# Side-chain preferences of a minibinder against a Sutterella DUF4145 domain-containing protein

The target is a DUF4145 domain-containing protein from Sutterella, represented by this sequence: MKYDEPTFEKSSFTCPHCGVKAEMYWTQARARWGVTIGPPHADFFPRETIAVAQCRDCDNLSVWIDKKMVYPTRHGIEPHDDMPEDAKALFLEAQDVLGASPRSSCALLRLSLELLVERLGGTGNNLYERIESLKLPPDLAEVFKACRLIGNQAAHPGVIQFDSSQGAELANTLSGFINLIVAFLISPQIQASRILSALKKS

The starting design is an 84-residue minibinder: SPIVDQLKRIFKKIYPRAEKNLKGKPNAQKKLLDLIDEFNRKADNGEKIPDELLLKIFTLIARYLKYLGPKAEEPIQQIEAFAN

Predicted complex (target, then binder):
């Protein structure tokens, strides 16, 4: 199934809960009277639209504020099926926190990447050197260069504040790089080992 | 050796597809073709085929499987049949 990105008020898209491209039933939500969060004289109905999309396939809801999905918090980058479990746990946690804290998401993705690079035999005094020691294929090296360019802005604490767009861009780029590492460097070794084992049993 | 003979036939089918379909990835192309050439040399000379050599060849085939295209599916299916 081709991924159809969830988009505000679109009649169908890939459901973030069940993964099916499904029709969406849209409705407006309103705050219940009797709970005051703002000044006493503020309008109780916020100016931003609060909307809910119900997936007609699984009946689960997505919540949208100011035309952006705020629930569920997972942002649609799935780990490669062959990602090792320890790296996968960090990768999934990074997706869960991305909306609330892009900086924390990037930190978790860095840890996931460090585990993968260690499994691949990377050597060096820092993550950059260890990744360079893997002698990545040109396609992966280009994605790693993009991660470094975005990360240089994020590497200056107190000078560059992570906002949702910059930190989210780095998180998404790192997520893609990690998945490419698994797809190009780990998954083929797993498949090759299975084939060799089967040949030895015959 | 029947297994070695089967692998020779499979790699003989893969070789021209790698030459054609991996032109855009010259380092991977050269590495895969060189490894198959080494396999063929050892097989032709009756030498033992190291497991490490086969693992390297299978890893590259699996890594670049999508670049072999639909016309390469039969040789790839033969490798998977050995896996089953």

The site is a largely hydrophobic, helical stretch of the target from Phe184 to Lys200, together with a neighbouring patch around Asp139. The starting binder meets it mainly through helix 3, with further contacts from helix 4 and the loop residue Lys25. Throughout, residues numbered up to 84 belong to the binder, and higher numbers belong to the target.

All structures and binding effects described here are computed, and would need experiments to confirm them. Each round mutates the best design so far, called the incumbent, and is judged against it.

## 1. Asp51Phe

Predicted binding to the target after Asp51Phe is greatly reduced. In the incumbent, Asp51 of helix 3 lies against Leu196 and forms a salt bridge with Lys200, whereas the variant cannot be placed reliably on the target. Phenylalanine cannot supply that charge pair, so the lost charge, the added bulk or both are plausible causes. The starting design is retained.

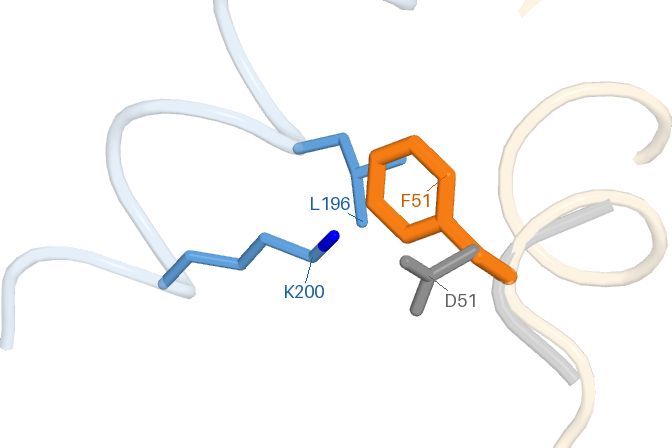
Asp51Phe, overlaid on the earlier design's pose, with the old side chain in gray, the new one in orange and target residues Leu196 and Lys200 in blue. These views use one predicted model apiece and draw its polar contacts as dashes; the discussion ignores those that don't recur across predictions.

## 2. Ala62Gln and Arg63Leu

In the modelled complex, Ala62Gln with Arg63Leu is an affinity-reducing change and is set aside. Both original helix 3 residues touch Pro188, and Arg63 also rests against Phe184 and hydrogen-bonds to its backbone. The variant has no dependable binding geometry. A leucine side chain cannot donate that hydrogen bond, and glutamine brings a polar amide to a nonpolar surface, so either could be responsible.

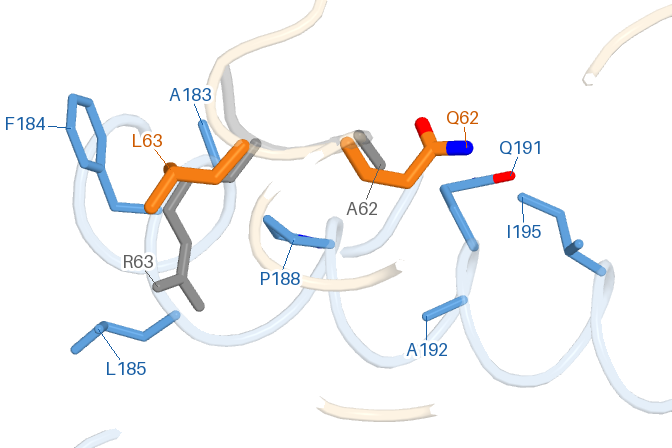
Arg63Leu and Ala62Gln, with target residues including Phe184, Leu185, Pro188 and Ala192.

## 3. Asn27Asp and Ala62Phe

In silico, the affinity of the variant carrying Asn27Asp and Ala62Phe improves greatly over the incumbent. Position 27, in helix 2, makes no persistent target contact before or after. At position 62, alanine reaches only Pro188, while phenylalanine extends across Pro188, Gln191, Ala192 and Ile195. Fuller coverage of the target helix is the likely explanation, although the round does not separate the mutations. Both are carried forward.

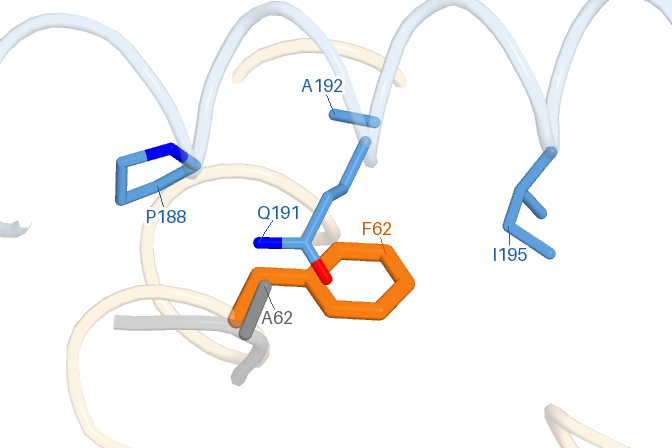
Ala62Phe, with target residues Pro188, Gln191, Ala192 and Ile195.

## 4. Asn40Leu, Asp51Leu, Phe62Leu and Ile79Leu

The binder carrying Asn40Leu, Asp51Leu, Phe62Leu and Ile79Leu is predicted to underperform the incumbent by a wide margin. Beforehand, Asn40 of helix 2 has no lasting target contact and Ile79 of helix 4 meets Leu199; afterwards, the binder's placement is uncertain. Removing both the charge that pairs with Lys200 and the ring at position 62 could account for the decline, but no mutation is isolated. None is adopted.

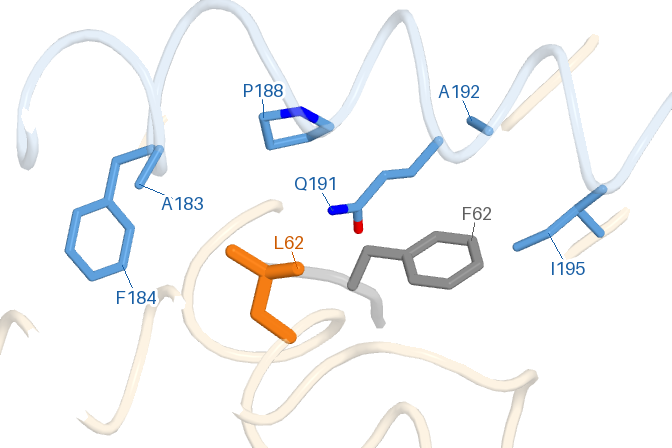
Phe62Leu, with target residues including Pro188, Gln191, Ala192 and Ile195.

## 5. Phe58Tyr and Ile76Thr

After Phe58Tyr and Ile76Thr, computed binding is much weaker, and the incumbent stands. Phe58 of helix 3 covers Ala192, Ile195 and Leu199, while Ile76 of helix 4 adjoins Ile195. Each mutation introduces a hydroxyl into this hydrophobic cluster, where burial without a hydrogen-bond partner would be costly. This remains an inference, because the variant yields no trustworthy complex.

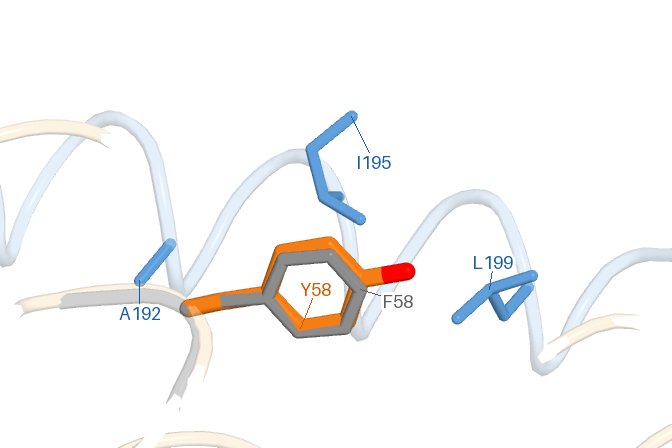
Phe58Tyr, overlaid on the earlier design's pose, with target residues Ala192, Ile195 and Leu199.

## 6. Asp51Gln, Leu54Gln, Thr59Gln and Arg63Trp

Together, Asp51Gln, Leu54Gln, Thr59Gln and Arg63Trp are predicted to be strongly affinity-reducing, and the variant is discarded. All lie on helix 3, where Leu54 meets Leu196 and Thr59 sits against Pro188 and Gln189. No convincing bound arrangement emerges. The set removes the acid facing Lys200 and the arginine bonded to Phe184, which may loosen both ends of the interface.

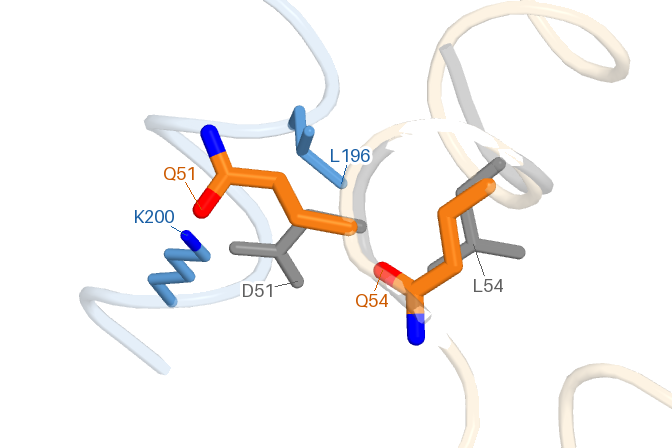
Asp51Gln and Leu54Gln, overlaid on the earlier design's pose, with target residues Leu196 and Lys200.

## 7. Tyr64His

The computed affinity of the Tyr64His variant declines sharply relative to the incumbent. Tyr64 of helix 3 lies against Phe184, but histidine keeps no consistent contact with the target. The smaller, more polar ring is probably a poorer partner for that phenylalanine. Tyrosine is kept.

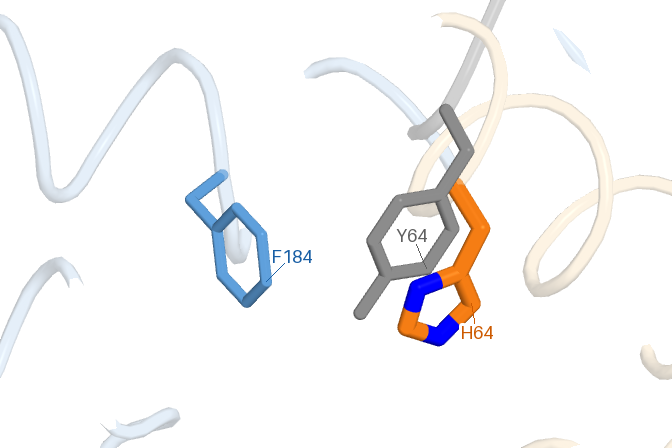
Tyr64His, with target residue Phe184.

## 8. Gln6Tyr and Arg63Tyr

With Gln6Tyr and Arg63Tyr, the binder is expected to fall far short of the incumbent, which remains in place. Gln6 of helix 1 only grazes Leu199, and its replacement makes no stable contact. Tyr63 spreads over Pro137, Phe184, Leu185 and Pro188, but lacks arginine's hydrogen bond to the Phe184 backbone. Broader packing may be a poor exchange for that bond, although Gln6Tyr could also contribute.

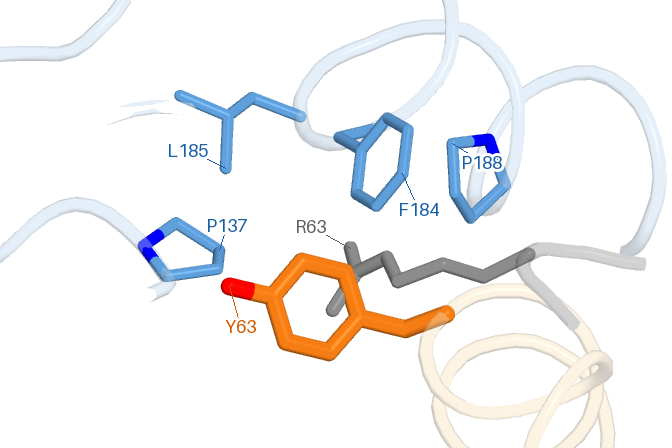
Arg63Tyr, with target residues Pro137, Phe184, Leu185 and Pro188.

## 9. Asp51Glu

Predicted binding after Asp51Glu is essentially unchanged. Glutamate preserves the salt bridge with Lys200 and gives up the contact with Leu196, which Phe58 now picks up. Read alongside round 1, this suggests that negative charge matters more here than exact side-chain length. The incumbent keeps Asp51.

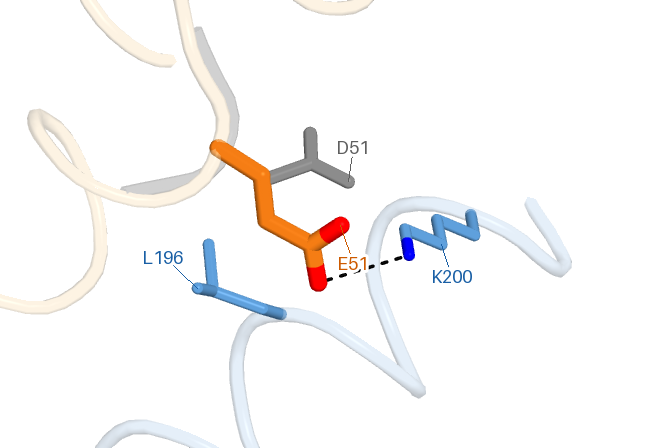
Asp51Glu, with target residues Leu196 and Lys200.

## 10. Phe82Tyr

In the modelled complex, Phe82Tyr is a roughly affinity-neutral change and is not carried forward. Either ring at this helix 4 position merely brushes Ser202, the last residue of the target chain. The added hydroxyl presumably has little to gain or lose at the rim of the site.

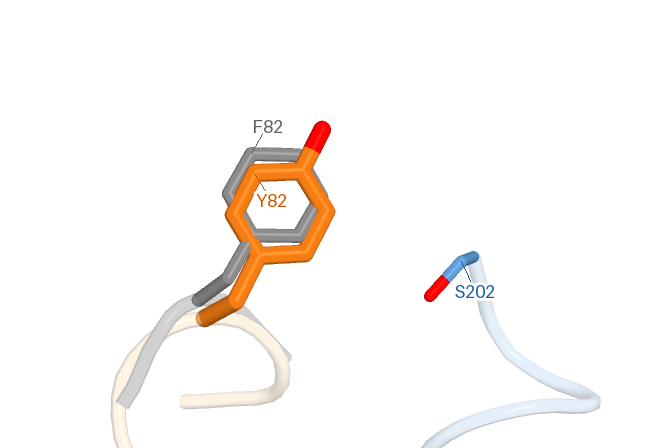
Phe82Tyr, with target residue Ser202.

## 11. Phe58Leu, Thr59Trp, Phe62Trp and Ala83Tyr

In silico, affinity with Phe58Leu, Thr59Trp, Phe62Trp and Ala83Tyr drops far below that of the incumbent, which is retained. The original helix 3 residues line the target from Pro188 to Leu199, and Ala83 of helix 4 faces Ala198. Three of the mutations enlarge side chains already in contact, making crowding plausible, but the variant's position is too uncertain to locate any clash.

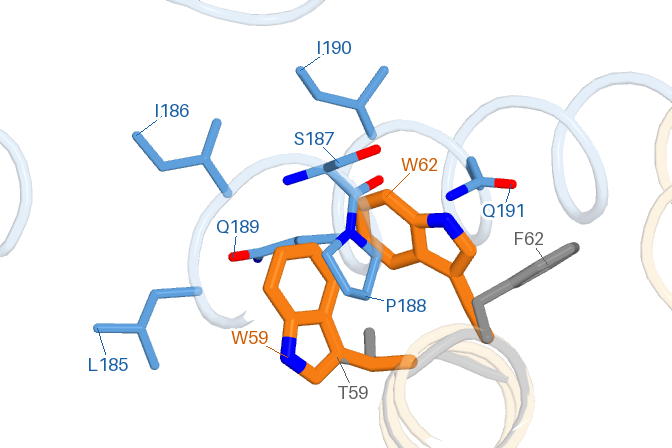
Phe62Trp and Thr59Trp, overlaid on the earlier design's pose, with target residues Leu185 through Gln191.

## 12. Ala83Val

The binder carrying Ala83Val approximately matches the incumbent in predicted binding. Valine rests against Ala198 just as alanine does, so the position appears to accept a little more volume without benefiting from it. Ala83 stays.

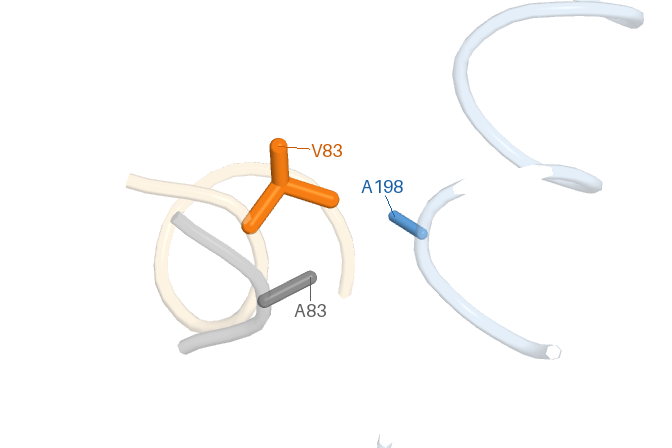
Ala83Val, with target residue Ala198.

## 13. Lys25Met

Computed binding after Lys25Met is improved. The loop gives up its salt bridge with Asp139, and methionine makes only a glancing contact with Pro137, which alone explains little. Elsewhere, Lys66 takes over the pairing with Asp139, and Arg63 gains both packing and a backbone hydrogen bond with Leu185, while Ile76 leaves Ile195. The benefit may therefore be indirect, arising from a better seating of helix 3. This variant becomes the incumbent.

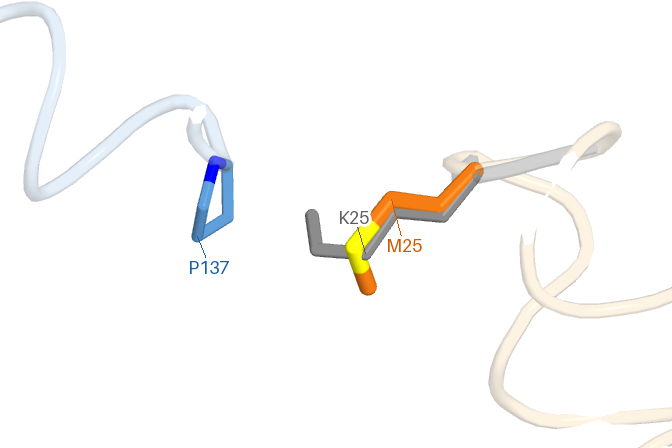
Lys25Met, with the previous binder overlaid on the new pose, beside target residue Pro137.

## 14. Phe62Ser and Arg63Trp

Phe62Ser combined with Arg63Trp is predicted to be a strongly affinity-reducing change, and neither is kept. The variant finds no well-defined place on the target. Serine is too small to span Pro188 to Ile195 as Phe62 does, and tryptophan is unlikely to reproduce arginine's hydrogen bonds to the Phe184 and Leu185 backbone. Their separate costs are unresolved.

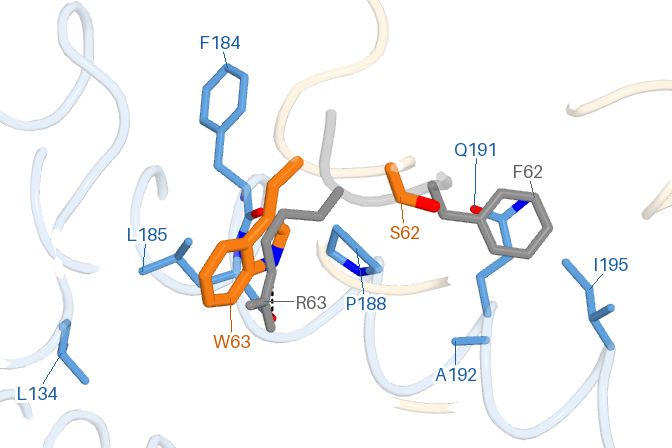
Arg63Trp and Phe62Ser, with target residues including Phe184, Leu185, Pro188 and Ile195.

## 15. Lys31Glu, Leu54Gln, Phe58Leu and Ile79Leu

With Lys31Glu, Leu54Gln, Phe58Leu and Ile79Leu, computed affinity improves over the incumbent, and all four are adopted. Position 31 of helix 2 has no sustained target contact in either form, and Gln54 maintains the contact with Leu196. Leu58 keeps Ala192 but exchanges Ile195 and Leu199 for Leu196, while position 79 extends from Ile195 to reach Leu199 as well. Ile3 of helix 1 now meets Leu199 and Lys200, and Asp51 loses touch with Leu196.

The pattern suggests a joint repacking, with Leu79 covering surface vacated by Phe58, although no mutation can be credited alone. Ile79Leu, Leu54Gln and Phe58Leu each appear in an earlier, much poorer variant, so an unfavorable combination does not rule out its members.

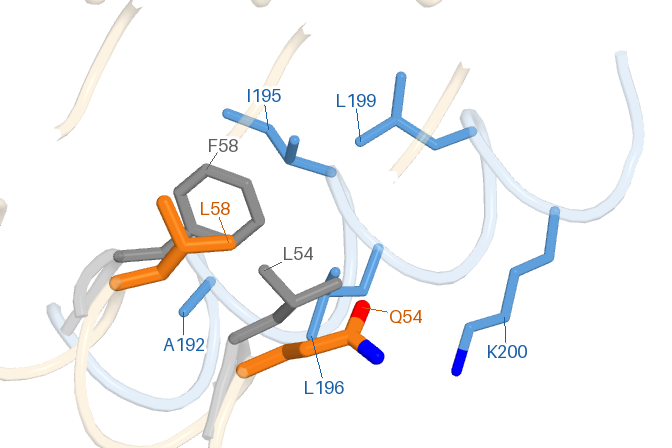
Phe58Leu and Leu54Gln, with target residues Ala192, Ile195, Leu196, Leu199 and Lys200.

## The best design and the preferences of the site

The round 15 variant ranks best overall, with predicted binding far better than that of the start: SPIVDQLKRIFKKIYPRAEKNLKGMPDAQKELLDLIDEFNRKADNGEKIPDELQLKILTLIFRYLKYLGPKAEEPIQQLEAFAN

It carries Lys25Met, Asn27Asp, Lys31Glu, Leu54Gln, Phe58Leu, Ala62Phe and Ile79Leu, and its interface is modelled with confidence.

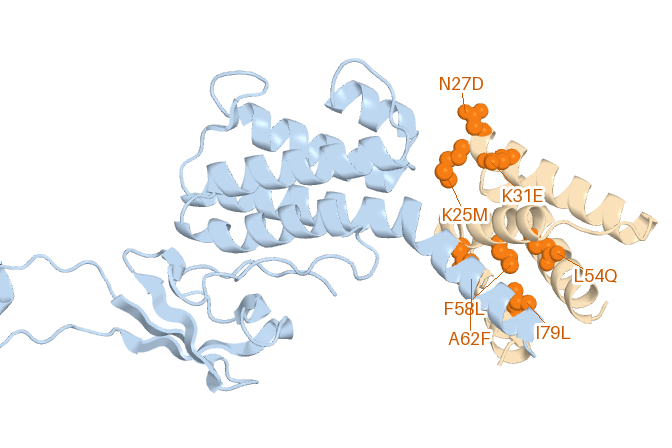
The whole final complex, with the target in pale blue, the binder in pale orange and side chains that differ from the start as orange spheres.

The predictions favor an interface carried by helix 3, with phenylalanine at 62 over Pro188 to Ile195, arginine at 63 bonded to the Phe184 and Leu185 backbone, and tyrosine at 64 against Phe184. Nonpolar side chains at 55 and 58, supported by Ile3 and Leu79, cover the surface from Ala192 to Leu199, and a small residue suffices at 83.

Around this core, they favor an acid at 51 opposite Lys200 and methionine over lysine at 25 beside Pro137. The final model also has Lys66 and Tyr67 engaging Asp139, and Asp27 pairing with Lys135, although these contacts are not tested individually. The predictions argue against histidine at 64 and against trading the acid at 51 for a bulky hydrophobe. With less certainty, since the evidence comes from combined mutations, they also discourage replacing Phe62 or Arg63, adding hydroxyls at 58 and 76, and placing large aromatics at 59 and 83.